# Tuning a nanobody against a DnaA domain protein

The surface this nanobody covers is mostly helical, with a hydrophobic patch bordered by arginines, tyrosines, acidic side chains and the exposed backbone of a short loop. It belongs to a chromosomal replication initiator DnaA C-terminal domain-containing protein from Sphingomonadales.

Target sequence: MLSGSRSHDHGRRKRRMRTLIPVEKLVDGASFMFGMLPEVITGRSRQARIFRARSSVALAARVAGYSYPQIGLQLGRDHKVIMNACDRAEEFYRKDPLFKRRCDMLIGMARNFQEAANDNDPAKENGSAAAGNECAAII

Starting nanobody: QVQLVESGGGLVQVGGSLRLSCVVSGSFGGLARIGWYRQAPGKRREMVADILFEDFTNYAGSVKGRFTISRDNAKKTSYLQMNNVKPEDTGVYYCRLDERGDYWGQGTQVTVSS

Co-folded model of the target and the binder:
């Protein structure tokens, strides 16, 4: 049963939707930088080094524009788990220079992708590109 | 409940500056996204800027380099500094909080005149 999405959109008017980097690309970036397979990052392990990689993806997705529930849908986790991961990632970001550089690279990837997708295809009054948002919103 | 109140709107001349404020009442987490959106007459509401915390900001291409978003978590306030304003910056500016839900303010009018 589908409920209305008024809480996700102010009023009845359509908003101009930004194209967000697919979370899969952030996972792939973290896979490369942290030296572990994508499925390890998205898996259920709670090992500290894996949690760091996963939390970097959560933070980068959050910075890119995803809501906590949307990130949760992408990573197969409850939104409260994602909130905790982002809180820990913020702490790691401030205290760990290597983690900071890795997050900055993921965030940079997202900005480059989204600028290319949104600035080179300026939203018209009636149209928008929203591949990432639509995938998150469906689930 | 969470409420957002924008202020600082008004008339500003082309090339001038204006600072908008958004005060958030109620509880929200440190990683709540606070954003500014604007709507010109006859146009759809568009994102202008948002901030997660001091190092993580996003800007619309049309305002990058001219506008600066910031937040003061102790005062539960977000600021939008608008510099070198242009006629296309005219519109109603809304503050948005994105955490567990999606909350909007009532809006503040900005009018850029030549």
């Amino acid at each position: 049963m589908l409920s209305g999405s008024r809480s996700h959109d102010h009023g009845r008017r359509k908003r101009r939707m930004r194209t967000l980097i697919p979370v899969e690309k952030l996972v792939d970036g973290a896979s490369f930088m942290f030296g572990m397979l994508p499925e390890v990052i998205t898996g259920r392990s709670r090992q500290a080094r894996i949690f760091r990689a996963r939390s970097s993806v959560a933070l980068a997705a959050r910075v890119a524009g995803y809501s906590y529930p949307q990130i949760g849908l992408q990573l197969g986790r409850d939104h409260k788990v994602i909130m905790n991961a982002c809180d820990r990632a913020e702490e790691f970001y401030r205290k760990d220079p290597l983690f900071k550089r890795r997050c900055d690279m993921l965030i940079g990837m997202a900005r480059n992708f989204q600028e290319a997708a949104n600035d080179n295809d300026p939203a018209k009054e009636n149209g928008s590109a929203a591949a990432g948002n639509e995938c998150a919103a469906i689930i | 409940q969470v409420q957002l109140v924008e202020s600082g709107g008004g008339l500003v001349q082309v090339g001038g500056s204006l600072r908008l404020s958004c005060v958030v009442s109620g509880s929200f987490g440190g990683l709540a996204r606070i954003g500014w959106y604007r709507q010109a007459p006859g146009k759809r509401r568009e994102m202008v800027a948002d901030i997660l915390f001091e190092d993580f900001t996003n800007y619309a291409g049309s305002v990058k380099g001219r506008f600066t978003i910031s937040r003061d978590n102790a005062k539960k306030t977000s600021y939008l500094q608008m510099n070198n304003v242009k006629p296309e910056d005219t519109g109603v500016y809304y503050c948005r909080l994105d955490e567990r839900g999606d909350y909007w303010g009532q809006g503040t009018q900005v009018t850029v005149s030549s």

All structures and binding changes here are computational predictions, not laboratory observations. Numbering runs sequentially along each chain rather than following an antibody scheme. Each trial mutates the baseline, meaning the best nanobody so far, and is compared with it.

## Trial 1

Q: What does R100M in CDR3 do?

A: It is predicted to be harmless, and the baseline stays. The binder's R100 has no stable partner, while methionine rests against target H79. The binder also shifts and loses framework contacts with target R16 and R18, which may cancel the gain.

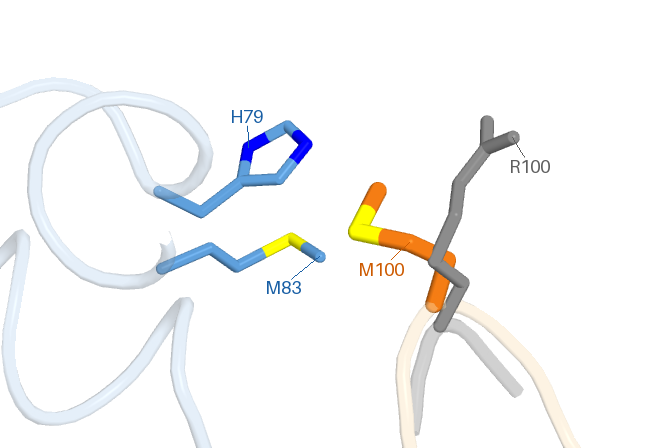
R100M near target H79 and M83, with the old side chain gray, the new one orange and target residues blue. Here and below, any dashes link polar atoms that lie close in one sampled model; the text follows the consensus of the predictions, so the two can differ.

## Trial 2

Q: What follows from reversing a CDR1 charge with R33E?

A: The design ranks about level and is not kept. The binder's arginine hydrogen-bonds to the backbone of target R62 and Y66. Glutamate instead forms a salt bridge with R62 and a hydrogen bond with target Y68, but lies near the target's acidic E90. One set of polar contacts seems to replace another.

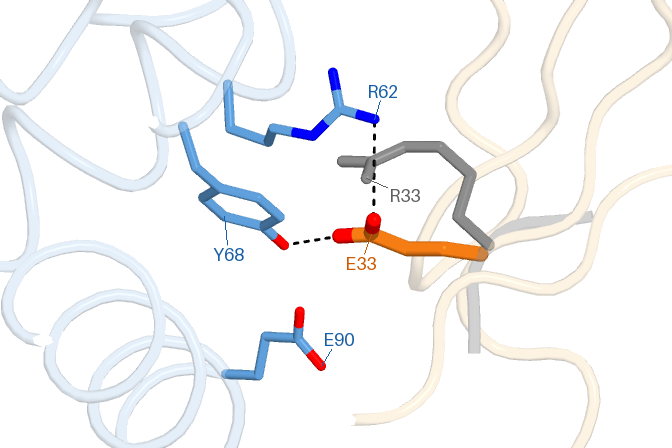
R33E with target R62, Y68 and E90, the old binder laid onto the new pose.

## Trial 3

Q: How do L52A and T57Y fare together in CDR2?

A: Predicted binding hardly changes, so the baseline stands. Binder position 52 loses touch with target R62 and V63, and position 57 loses its backbone hydrogen bond to target R111. New contacts from binder F53 and E54 in the shifted pose may compensate.

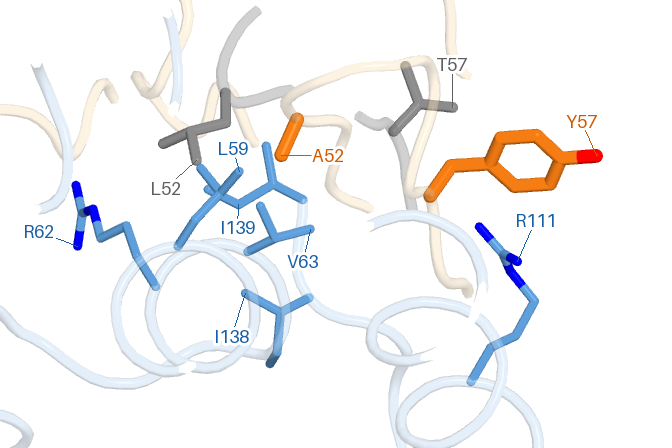
L52A and T57Y with target L59, R62, V63 and R111.

## Trial 4

Q: What about R33F in CDR1 with F53S in CDR2?

A: The pair ranks far worse and is dropped. It removes the binder side chains that bond to the target's R62 and Y66 backbone and lie against its E90. The variant cannot be placed reliably, and neither mutation can be blamed alone.

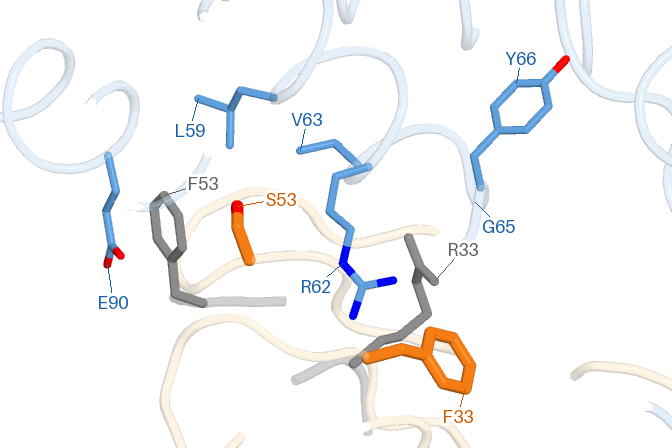
R33F and F53S laid onto the earlier pose, with target R62, Y66 and E90.

## Trial 5

Q: What happens with D98Y in CDR3?

A: It is predicted to impair binding and is set aside. The binder's D98 forms a salt bridge with target R62, which uncharged tyrosine cannot replace. That loss is a likely cause, although the new pose is uncertain.

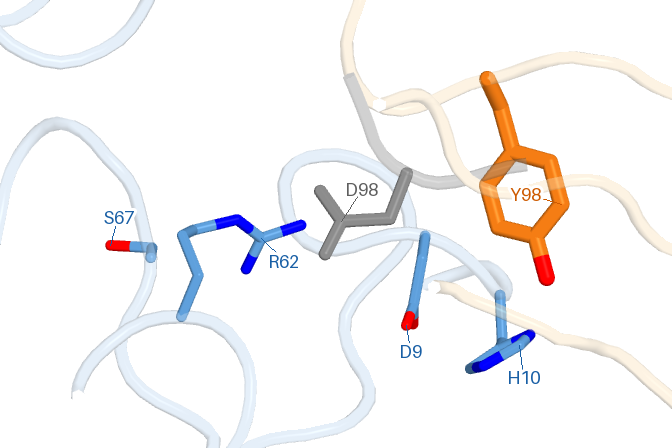
D98Y with target D9, H10, R62 and S67.

## Trial 6

Q: How does L52Q in CDR2 fare?

A: It is predicted to improve binding and joins the baseline. Leucine only leans on target R62 and V63, whereas glutamine still touches V63 and hydrogen-bonds to its backbone. As the pose shifts, binder F53 reaches target L59, binder E54 meets target Y93, and binder R100 forms a salt bridge with target D87. Both the new hydrogen bond and the shift may contribute.

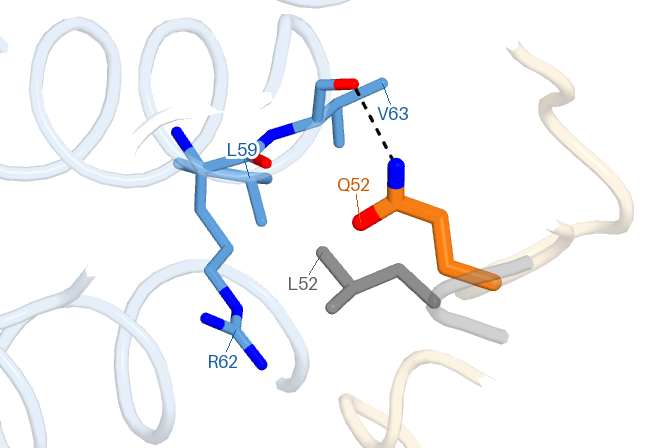
L52Q with target L59, R62 and V63.

## Trial 7

Q: What does adding a hydroxyl in CDR2 through F53Y do?

A: The design ranks far worse and is not kept. The binder's F53 sits among target L59, E90 and Y93. A hydroxyl may lack room or a partner in this arrangement, but there is no dependable new pose to confirm it.

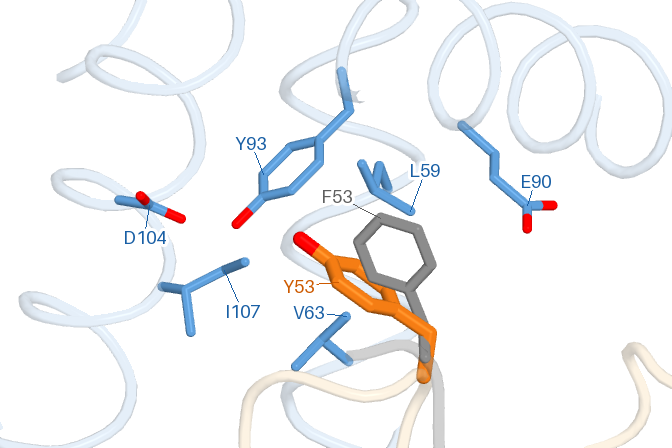
F53Y laid onto the earlier pose, with target L59, E90 and Y93.

## Trial 8

Q: What is the effect of T57I in CDR2?

A: It is predicted to be harmful, so threonine stays. The binder's T57 only grazes target R111, and tyrosine here is tolerated alongside L52A in trial 3. The variant's placement is uncertain, and the contacts do not explain the result.

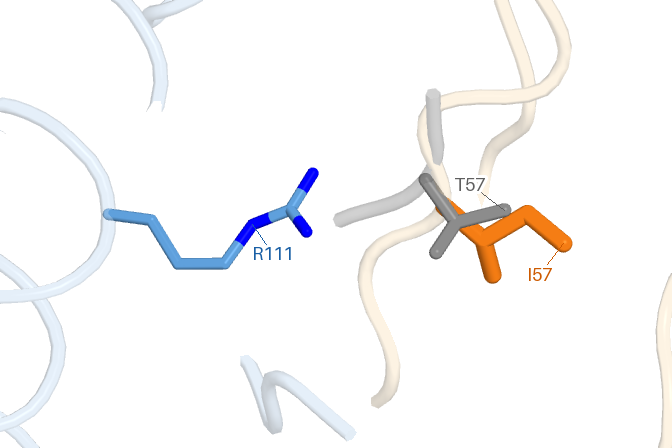
T57I beside target R111.

## Trial 9

Q: How does the design respond to E54P in CDR2?

A: It ranks worse, and the baseline holds. Both glutamate and proline touch target Y93, but the binder adopts a different pose. Proline restricts the backbone, so the cost may lie in the loop's shape.

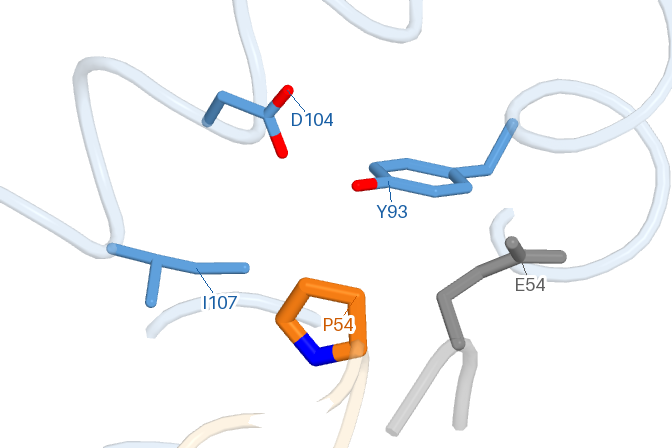
E54P with target Y93, D104 and I107.

## Trial 10

Q: What does D98Y do now that the binder carries Q52?

A: It is predicted to impair binding severely and is dropped again. CDR3 gives up its salt bridge to target R62, and no reliable pose emerges. A setback in both backgrounds suggests that this charge pair matters.

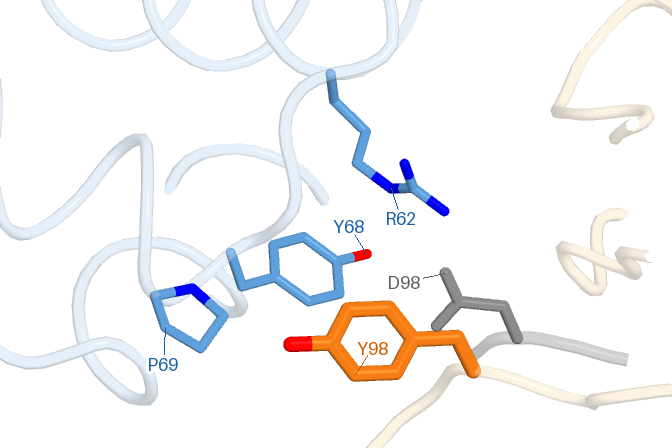
D98Y with target R62, Y68 and P69.

## Trial 11

Q: What comes of R33K in CDR1?

A: It ranks worse, so arginine remains. Lysine keeps a positive charge near target R62 but loses the hydrogen bonds to the backbone of R62 and Y66. Binder L31 also loses its bond to R62, and binder E46 its salt bridge to target R16. Arginine's value here probably lies in hydrogen bonding more than in charge.

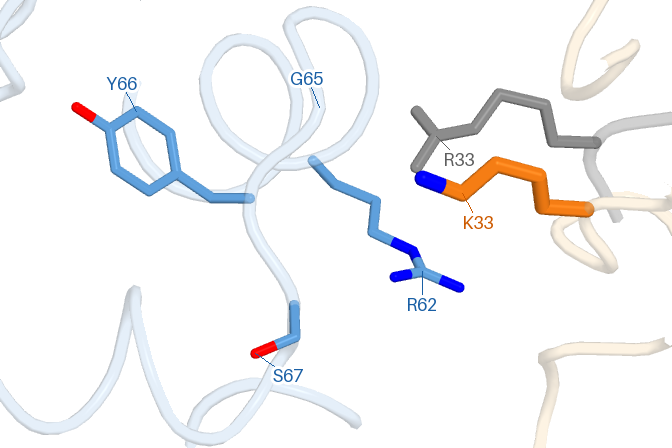
R33K with target R62, G65, Y66 and S67.

## Trial 12

Q: How do F53V in CDR2 and E99R in CDR3 fare?

A: Together they are predicted to be very harmful, and neither is kept. Valine is smaller than the ring that contacts target L59, E90 and Y93, while E99R puts a positive charge where the binder brushes target R62. Lost packing or repulsion could be responsible, but the pose is unresolved.

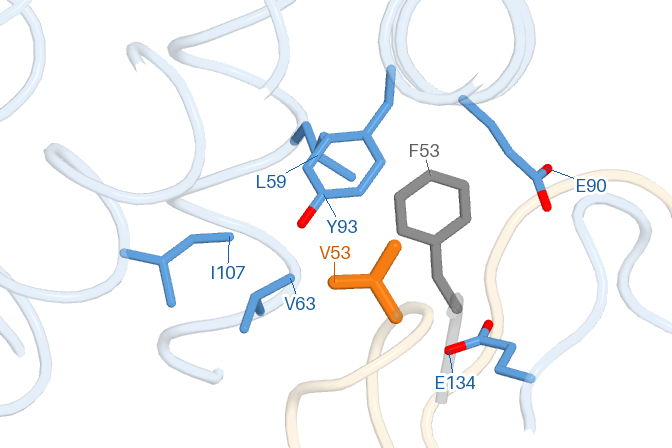
F53V with target L59, V63, E90 and Y93.

## Trial 13

Q: What about L31F in CDR1 with R96S in CDR3?

A: This pair ranks worse and is discarded. The binder's L31 lies against target C86 and E90, where a ring might fit poorly. R96S removes a like charge near target R15, yet any relief is not enough. Without a trustworthy pose or single mutants, the cause stays open.

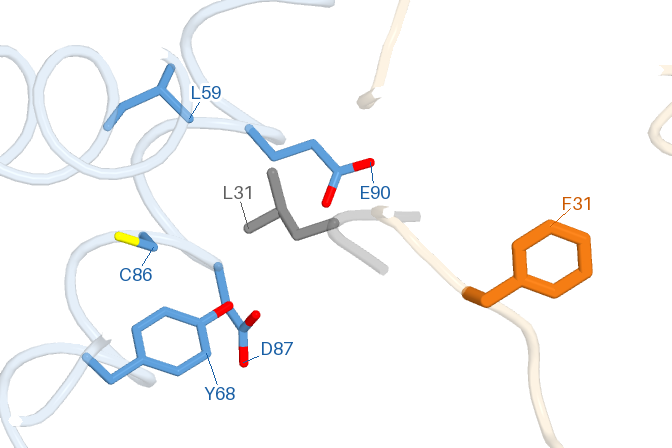
L31F laid onto the earlier pose, with target Y68, C86, D87 and E90.

## Trial 14

Q: What does D102Y in CDR3 do?

A: It is predicted to impair binding, leaving the baseline unchanged. The binder's D102 makes only glancing contact with target H8, and the variant has no clear placement. These contacts offer little explanation.

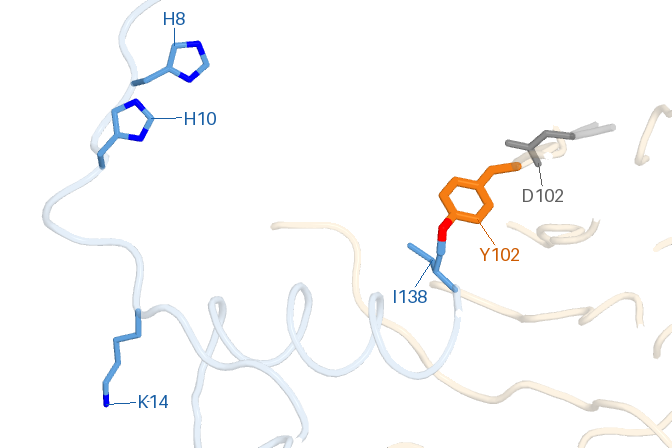
D102Y with target H8, H10 and K14.

## Trial 15

Q: What follows from L31R in CDR1?

A: The design ranks far better and becomes the baseline. Leucine lies against target C86 and E90, whereas arginine forms a salt bridge with target D87 and a hydrogen bond with target Y68, resting against both. Its long, positive side chain appears well suited to this acidic edge of the site. The pose shifts too, bringing binder R33 against target R62.

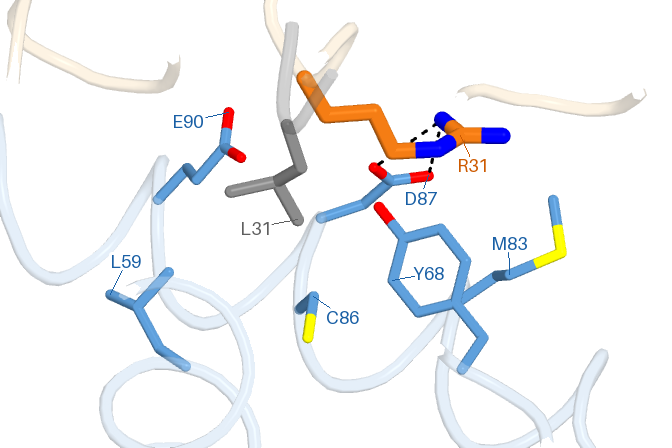
L31R with target Y68, C86, D87 and E90.

## Trial 16

Q: How do F53Y in CDR2 and R100M in CDR3 fare together?

A: They are predicted to improve binding, and both are carried forward. In a different pose, binder Y53 keeps the ring's contacts with target L59 and E90, trades Y93 for C86, and hydrogen-bonds to D87 and the backbone of C86 and D87. Binder M100 nestles among target P69, H79 and M83, where arginine touches only M83.

Alone in earlier backgrounds, F53Y ranks far worse and R100M about level. Binder R31 may allow a pose that gives the hydroxyl partners, but the credit cannot be divided.

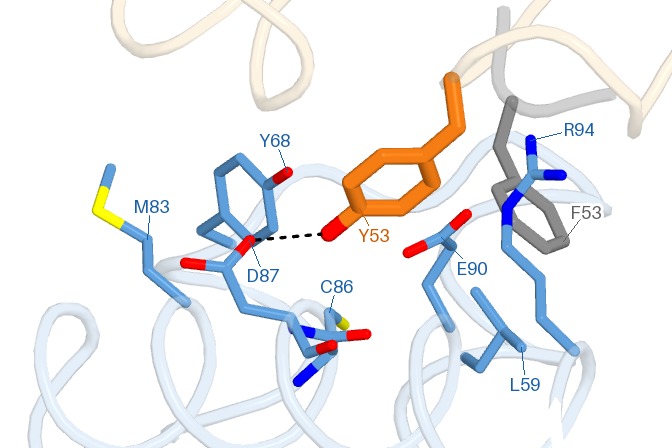
F53Y with target L59, C86, D87 and E90.

## Trial 17

Q: What is the effect of R31K in CDR1 with D98Q in CDR3?

A: The pair ranks far worse and is not adopted. Glutamine cannot keep the salt bridge to target R62, and lysine, though positive, may not reproduce arginine's fit against target Y68, M83 and D87. Either could matter, and the variant's pose is too uncertain to tell.

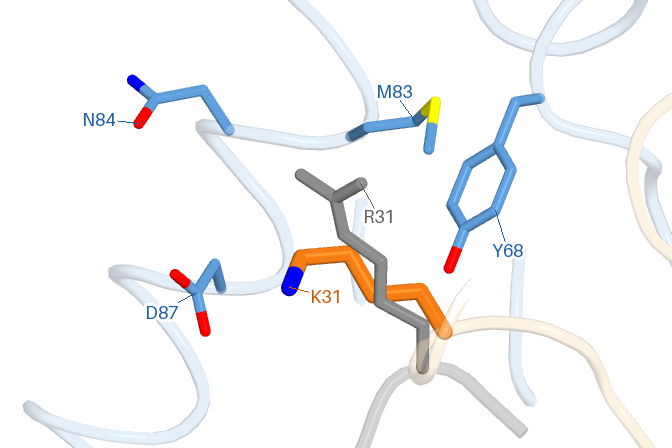
R31K with target Y68, M83, N84 and D87.

## Trial 18

Q: What happens with R33Q in CDR1?

A: It is predicted to impair binding greatly, so arginine stays. Glutamine removes a like charge near target R62 but may be too short to bond to the backbone of R62 and Y66. It also cannot form the salt bridge that glutamate offers in trial 2. With no reliable pose, this remains an inference.

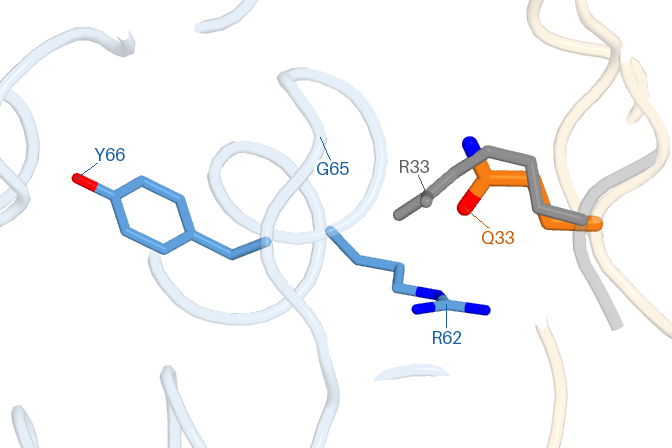
R33Q laid onto the earlier pose, with target R62, G65 and Y66.

## What this target wants from a binder

The best design carries L31R, L52Q, F53Y and R100M. It ranks far better than the start, and its interface is predicted with confidence.

Final nanobody: QVQLVESGGGLVQVGGSLRLSCVVSGSFGGRARIGWYRQAPGKRREMVADIQYEDFTNYAGSVKGRFTISRDNAKKTSYLQMNNVKPEDTGVYYCRLDEMGDYWGQGTQVTVSS

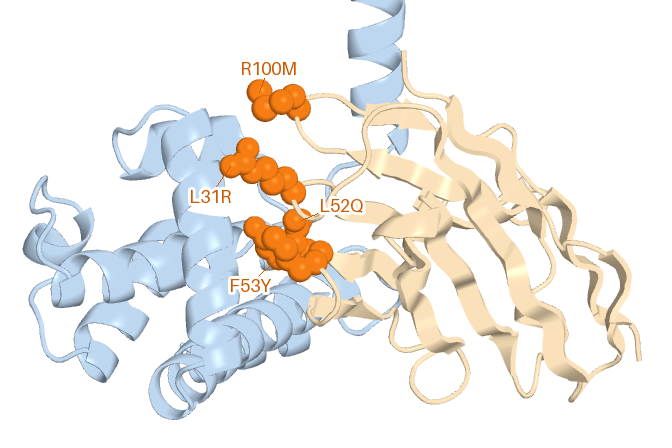
The whole final complex, with the target pale blue, the binder pale orange and side chains that differ from the start as orange spheres.

The predictions favor a polar network around target R62. An aspartate at binder position 98 pairs with its charge, an arginine at 33 bonds to its backbone and that of target Y66, and a glutamine at 52 adds a hydrogen bond, which goes to R62 in the final pose. Near target D87, they favor an arginine at binder position 31 and an aromatic ring at 53, with tyrosine favored only in the design that also has R31 and M100.

Nonpolar contacts flank this network. Binder F56 covers target L59, V63, Y93 and I107, although no trial tests it, and the flexible M100 fits against target P69, H79 and M83.

The predictions argue against removing the acid at binder position 98, putting lysine or glutamine at 33, or introducing P54, I57 or Y102. Small side chains at 53 also look risky, though they appear only in paired mutations. Because the pose can move, a mutation's predicted value depends on the design that receives it.